# Sequence changes in a minibinder against a DUF192 domain-containing protein

The target is a DUF192 domain-containing protein from a Thermococci archaeon.

Target sequence: MGEMVGSSEMGQGPLNPILFSLSRNCPICEVRIASSFLEKLIGLMFKKDFKGCLLIRFNRRGRRANSVHTFFMRFPIDLFFLLDMNVVEIRRGIRPWRVVSPSEPCDSVIESRCDSLDLKVGERLAVLYP

Starting binder sequence: MIVYEKEEEGVLFSIYNPEVGLYLVITYNEDKKRFEAVIERGDKVIRFTAETREELTEKMEKAFKELGIIPQ

Predicted complex (target, then binder):
């Protein structure tokens, strides 16, 4: 609920994409997208604070092959593994210096500060570009 | 992407990606009670040590900036 977009709405919306819940028909937060090797490696490394969420796209559907790491993180995070933008697995409170391997098939993952997103397994999401 | 933790000789974290020219190994030296890091990007090599994970993180951020992996 604190992720409301308060920018102009006449075709000049927010500069960043918005994570949107199709299940609840509402915006969730600003989202940054990581697709390249370096973007996925860096993720949220070194950041002292972070608002919104990061969407990491894997190259292919998989389970353990689509692991994420928290090395060099300065705060714990929540992980929401997705398949076709549907939440399939949630891991909360992941501390820095960990590797997390999903149990469910997934093709992407959302990373956020702990308790900043109220998503549930089965929730359908989309990315809206302004 | 190749991100893994090995169980041998104190290796905590390593990256081997020749497509972007990035090689990174972090070990913990039990005798000296410190982390030891080696990072290569292209023709640049940076080595450093750290006694705490906080110090390791700070030095790694500096190295990533110097190597152009993240912006200054």
């Amino acid at each position: 609920m604190g992720e409301m977009v308060g920018s102009s709405e006449m075709g000049q919306g927010p500069l960043n994409p918005i994570l949107f819940s199709l299940s609840r028909n509402c915006p969730i937060c600003e989202v940054r997208i990581a697709s390249s090797f370096l973007e996925k490696l860096i993720g949220l490394m070194f950041k002292k604070d972070f608002k919104g969420c990061l969407l990491i796209r894997f190259n292919r559907r998989g389970r353990r092959a689509n692991s994420v790491h928290t090395f060099f993180m300065r705060f714990p995070i929540d992980l929401f593994f997705l398949l076709d933008m549907n939440v399939v697995e949630i891991r909360r409170g992941i501390r820095p210096w960990r590797v997390v391997s999903p149990s469910e098939p997934c093709d992407s993952v959302i990373e956020s500060r702990c308790d900043s997103l109220d998503l549930k397994v089965g929730e359908r999401l989309a990315v809206l570009y302004p | 992407m190749i991100v893994y933790e090995k169980e041998e000789e104190g290796v905590l974290f390593s990256i081997y990606n020749p497509e972007v020219g990035l090689y990174l190994v972090i070990t913990y030296n039990e005798d000296k009670k410190r982390f030891e890091a080696v990072i290569e990007r292209g023709d640049k090599v940076i080595r450093f040590t750290a006694e705490t994970r906080e110090e390791l993180t700070e030095k790694m951020e500096k190295a990533f900036k110097e190597l152009g992996i993240i912006p200054q």

All structures and binding effects described here come from computation rather than measurement.

## Round 1

Ile2Met + Leu12Met + Leu56Ile + Ile70Arg is evaluated in the binder, and the predicted effect on binding is unfavorable. Loop residue Ile70 rests against target Ile42 and Phe46, whereas arginine only grazes Ile42, so a charge may suit this nonpolar patch poorly. Helical Ile56 keeps target Phe72 and Trp97, and Met12 gains Trp97. The starting design is retained.

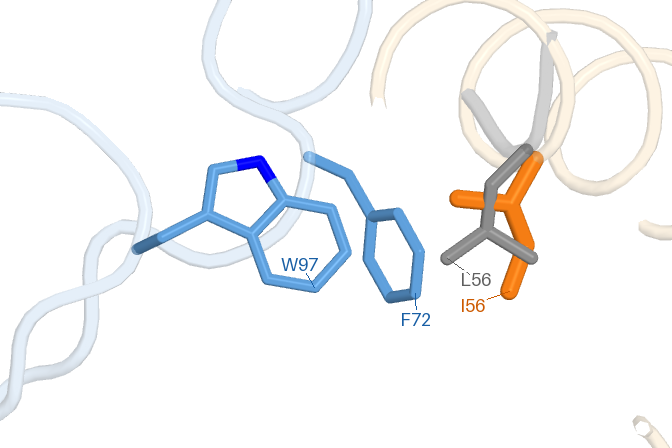
Leu56Ile beside target Phe72 and Trp97, with the old side chain gray, the new one orange and target residues blue. The close-ups each come from a single predicted structure, whose polar contacts are dashed; some don't hold up in repeat predictions, and the text doesn't count them.

## Round 2

The Met1Asn + Glu9Pro + Arg53Gln + Leu56Met variant is predicted to bind about as strongly as the best design so far and is not kept. Asn1 trades nonpolar contact with target Leu41 for a hydrogen bond to target Asn59. In the helix, Gln53 removes a positive charge near target Arg98, while Met56 holds target Trp97 but loses Phe72. These gains and losses may cancel.

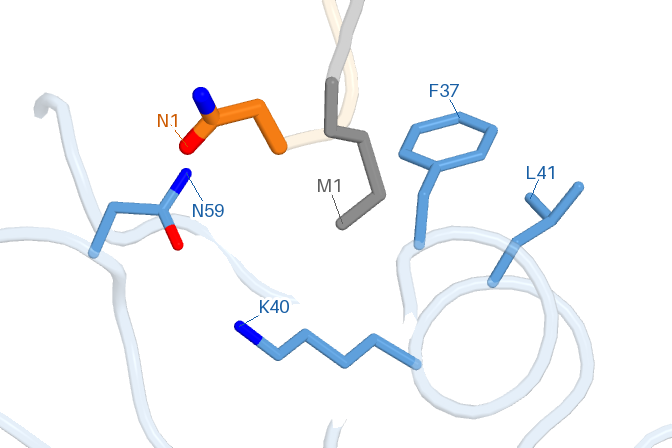
Met1Asn with target Phe37, Lys40, Leu41 and Asn59.

## Round 3

With Leu22Met + Arg41Lys + Glu58Arg + Glu61Arg in place, the binder is expected to bind worse, and the set is dropped. Arg61 still lies against target Phe46, but the salt bridge to target Arg74 is gone. Replacing two helical glutamates with arginines near that positive residue is a likely cost, despite firmer contact between strand residue Met22 and target Leu41.

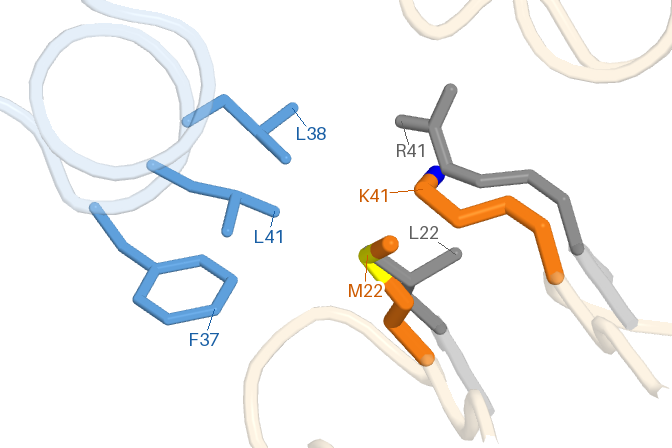
Leu22Met + Arg41Lys with target Phe37, Leu38 and Leu41.

## Round 4

Relative to the best design so far, Met1Ile + Leu12Tyr + Phe13Ser weakens the modelled association and is discarded. Phe13, on the binder's second strand, contacts target His69, Phe71 and Phe72; the small, polar serine only brushes Phe71, probably leaving this aromatic cluster poorly covered. Ile1 also gives up target Leu41, although Tyr12 reaches target Trp97.

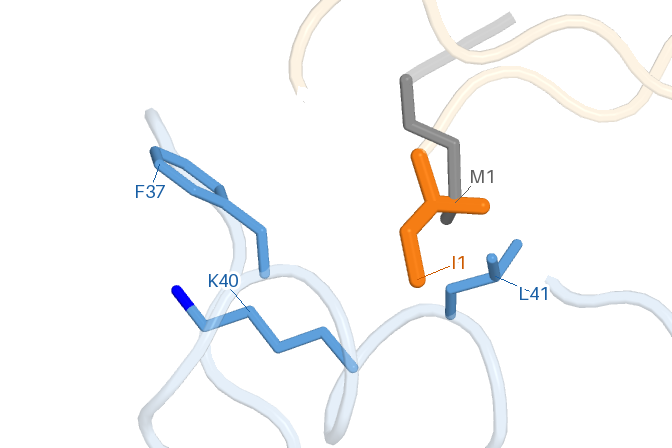
Met1Ile with target Phe37, Lys40 and Leu41.

## Round 5

Met1Thr + Glu58Val + Met60Phe is assessed for binding, and the computed verdict is unfavorable. Thr1 loses target Leu41, and Val58 removes a negative charge near target Arg74. Helical Phe60 keeps methionine's partners, target Phe46 and Phe72, but binder Phe13 loses its contact with Phe72, which suggests that the rigid ring disturbs nearby packing. None of the changes is kept.

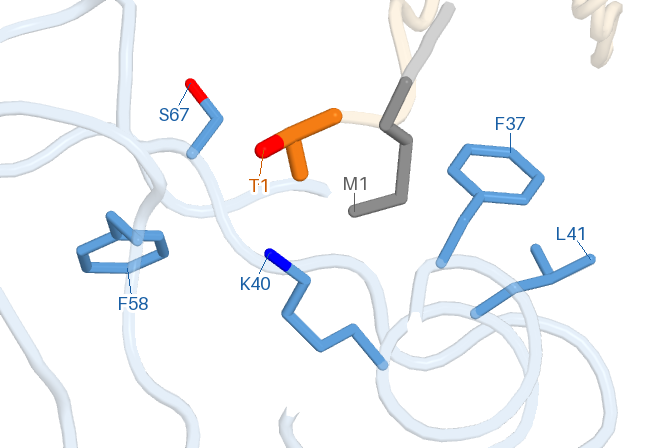
Met1Thr with target Phe37, Lys40, Leu41, Phe58 and Ser67.

## Round 6

In the prediction, the Phe13Leu + Leu22Ile + Phe64Leu variant seems to bind less strongly than the best design so far, so it is set aside. Leu13 retains target Phe71 but loses His69 and Phe72. Ile22 settles against target Phe37 and Leu38, and helical Leu64 still meets target Phe46. Removing two aromatic rings may leave too little buried surface in this combination, though neither removal is isolated.

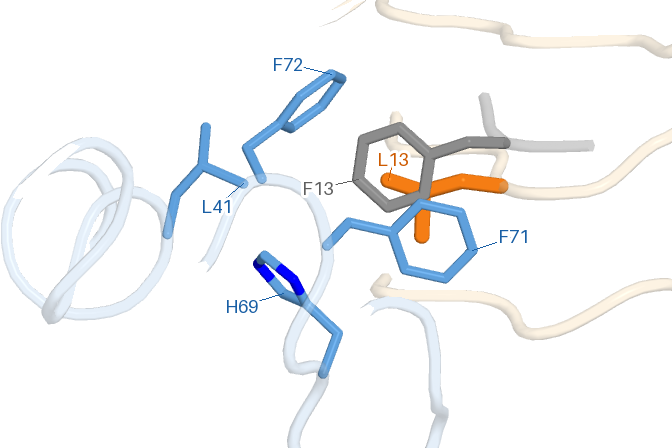
Phe13Leu with target Leu41, His69, Phe71 and Phe72.

## Round 7

Carrying Glu7Lys + Asn17Pro + Asn29Asp + Ala37Val, the binder is predicted to bind worse and is not taken forward. Of these positions only 17 steadily touches the target, at Phe37 both before and after. Proline lacks a backbone amide hydrogen and may distort the second strand, where Phe13 loses target Phe72 and Ile15 loses target Phe37. The other changes could also act indirectly.

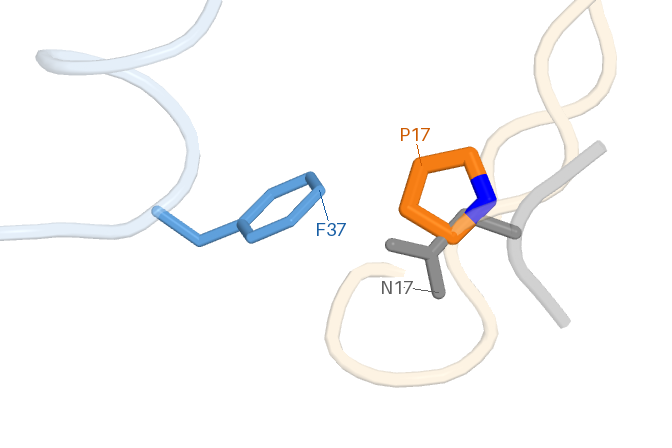
Asn17Pro beside target Phe37.

## Round 8

Compared with the best design so far, Val3Gly + Phe13Tyr + Val20Ile + Arg53Gln leaves the predicted association about the same and is not adopted. Tyr13 preserves the ring's contacts and adds a hydrogen bond to target His69, while loop residue Ile20 extends to target Leu38. Gln53 again removes the charge near target Arg98. The contacts do not explain why these apparent gains bring no benefit.

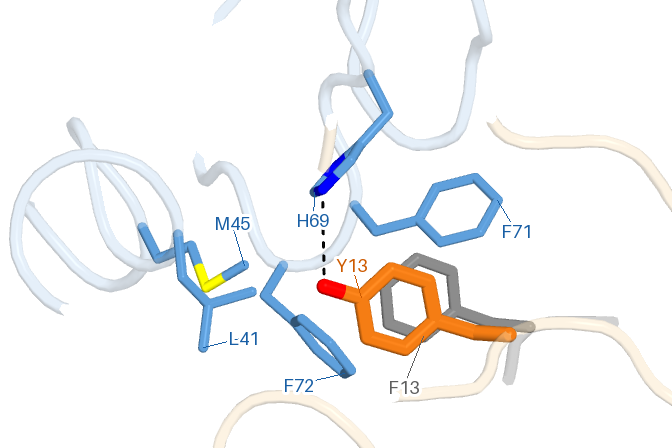
Phe13Tyr with target Leu41, Met45, His69, Phe71 and Phe72.

## Round 9

Evaluation of Met1Ile + Leu12Asp + Arg53Lys + Glu58Asp gives a neutral prediction for binding, and the starting design stays. Although shorter than glutamate, Asp58 forms a salt bridge with target Arg74, which binder Thr57 now also touches. Lys53 remains against target Trp97. Ile1 loses target Leu41, possibly offsetting the new charge pair.

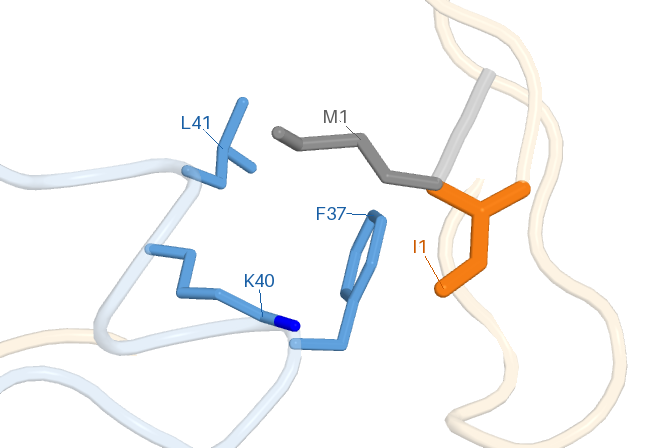
Met1Ile near target Phe37, Lys40 and Leu41.

## Round 10

The Val25Glu + Arg53Gln + Phe64Met variant appears, as modelled, to bind about as strongly as the best design so far and is not retained. Flexible Met64 reaches target Ile42 and Met45 as well as Phe46, but binder Ile69 loses Ile42, so nonpolar contact may simply be redistributed. Gln53 keeps target Trp97, and Glu25 makes no lasting target contact.

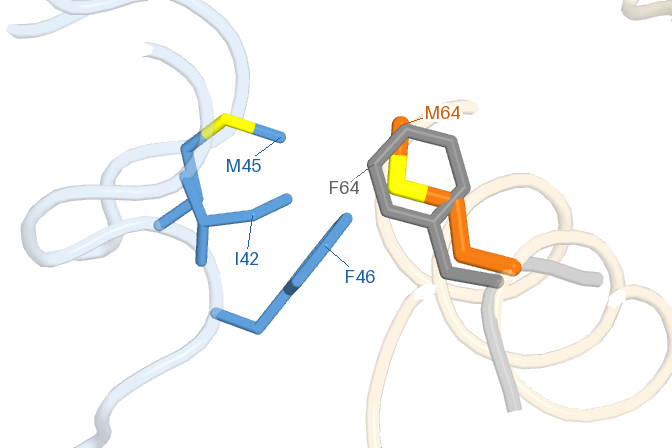
Phe64Met with target Ile42, Met45 and Phe46.

## Round 11

With Leu12Met + Ile15Leu + Phe64Leu, the binder is expected to bind worse, and the changes are dropped. Strand residue Leu15 keeps target Phe37 and Leu41, Leu64 keeps target Phe46, and Met12 loses only a glancing contact with target Phe71. These contacts offer little explanation. Leu64 recurs from round 6, hinting that a branched side chain fits there less well than phenylalanine or methionine.

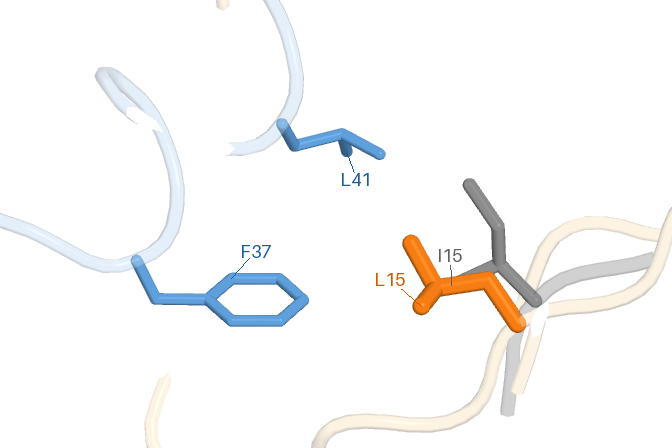
Ile15Leu with target Phe37 and Leu41.

## Round 12

Against the best design so far, Phe13Leu + Ile26Trp + Met60Ala weakens the computed association and is discarded. Leu13 again loses target His69 and Phe72, while Ala60 still meets target Phe46 and Phe72. Trp26, on the third strand, spans target Phe71, Phe72 and Trp97. Despite its extra contacts, the bulky indole may keep neighboring side chains from seating well.

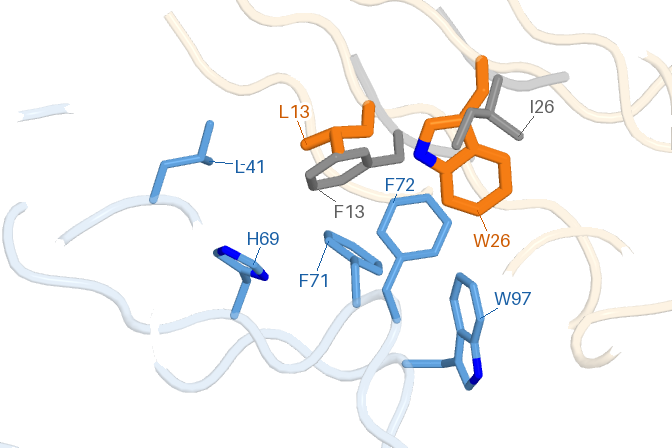
Phe13Leu + Ile26Trp with target Leu41, His69, Phe71, Phe72 and Trp97.

## Round 13

Met1Asn + Ile26Val + Glu58Asp is evaluated for binding, and the prediction is favorable, making this the best design so far. Asn1 leaves target Leu41 to lie against His69, hydrogen bonding to the backbones of target Leu44 and His69 and, through its own backbone, to target Glu111. Asp58 forms a salt bridge with target Arg74, while the smaller Val26 only skims target Phe72.

The added polar contacts plausibly help. However, Asn1 and Asp58 each appear in an earlier neutral set, Asn1 with a different partner, so the credit belongs to the combination.

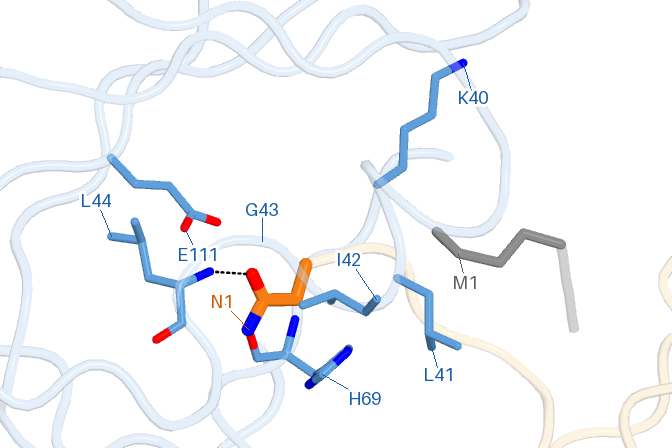
Met1Asn, with the old binder laid onto the new pose, near target Leu41, Leu44, His69 and Glu111.

## Round 14

The Phe13Leu + Arg53Gln + Leu56Met + Met60Ala variant is predicted to bind more strongly than the best design so far, and all four changes carry forward. Leu13 holds target His69 and Phe71 while releasing Met45 and Phe72, and Ala60 preserves contact with target Phe46 and Phe72. Gln53 removes the charge near target Arg98. Met56 gives up Phe72 but keeps target Trp97, which binder Leu12 and Val26 now also reach.

Each change appears earlier in a neutral or unfavorable set. Leu13 and Ala60 accompany Trp26 in round 12 but Val26 here, suggesting that smaller side chains together make room for the target's rings, although other positions differ too.

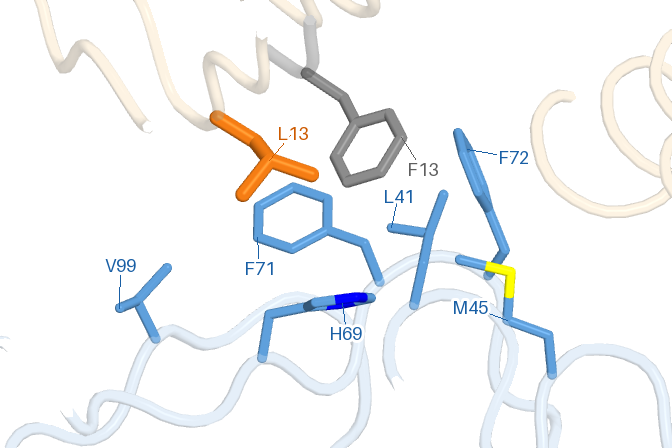
Phe13Leu with target Met45, His69, Phe71 and Phe72.

## Round 15

With Glu5Leu + Phe35Tyr + Ile39Leu added, the binder is expected to bind about the same, and the set is not kept. Tyr35, on the fourth strand, lies against target Trp97 as phenylalanine does, with no evident role for its hydroxyl. Positions 5 and 39 have no persistent target contact before or after.

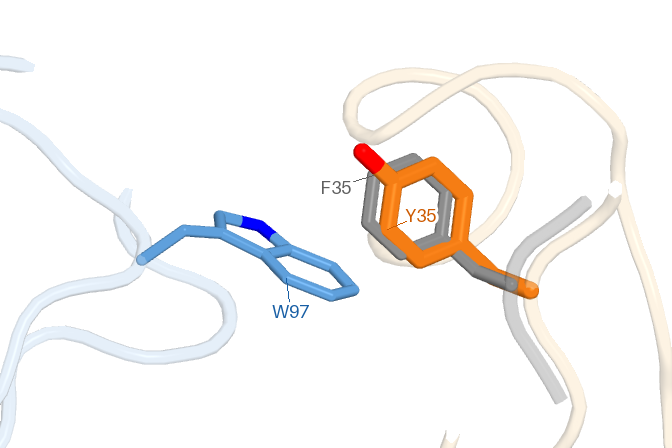
Phe35Tyr beside target Trp97.

## Round 16

Relative to the best design so far, Glu5Leu + Pro18Glu + Phe48Met does not appreciably alter the predicted association and is not adopted. Neither the two loop positions nor strand position 48 engages the target steadily, which is consistent with the outcome, although binder Ile15 loses target Phe37.

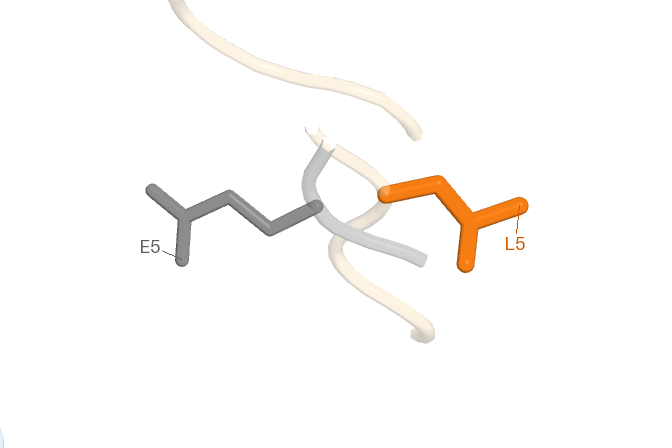
Glu5Leu, with no target residue close enough to be drawn.

## Final design and target preferences

The best design overall comes from round 14 and is predicted to bind better than the start, with a confidently modelled interface. It carries Met1Asn + Phe13Leu + Ile26Val + Arg53Gln + Leu56Met + Glu58Asp + Met60Ala.

Final binder sequence: NIVYEKEEEGVLLSIYNPEVGLYLVVTYNEDKKRFEAVIERGDKVIRFTAETQEEMTDKAEKAFKELGIIPQ

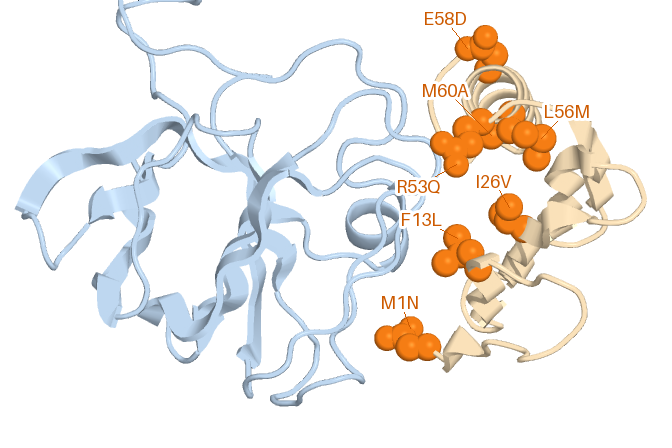
The final complex, with the target pale blue, the binder pale orange and side chains that differ from the start as orange spheres.

The predictions favor a well-fitted, largely nonpolar face against the target's aromatic residues. Binder Leu12, Leu13, Val26 and Ala60 together cover target His69, Phe71 and Phe72, while Phe35, Gln53 and Met56 border target Trp97 and Thr57 hydrogen bonds to it. Binder Ile15, Asn17, Val20 and Leu22 surround target Phe37. Hydrophobic Phe64, Ile69 and Ile70 cover target Ile42, Met45 and Phe46. Methionine at 64 and tyrosine at 35 appear tolerated.

Among polar features, the predictions favor acidic side chains at binder positions 58 and 61 opposite target Arg74, and accept neutral glutamine at 53. Asn1 belongs to a favorable set, but its hydrogen bonds are not among the final contacts, so its role is uncertain.

Choices to avoid, all inferred from combined changes, are arginine at binder positions 58, 61 or 70, serine at 13, proline at 17, leucine at 64, and bulky rings at 26 or 60. Side-chain sizes at 13, 26 and 60 are best chosen together, since the predictions appear to favor their joint fit over added contacts.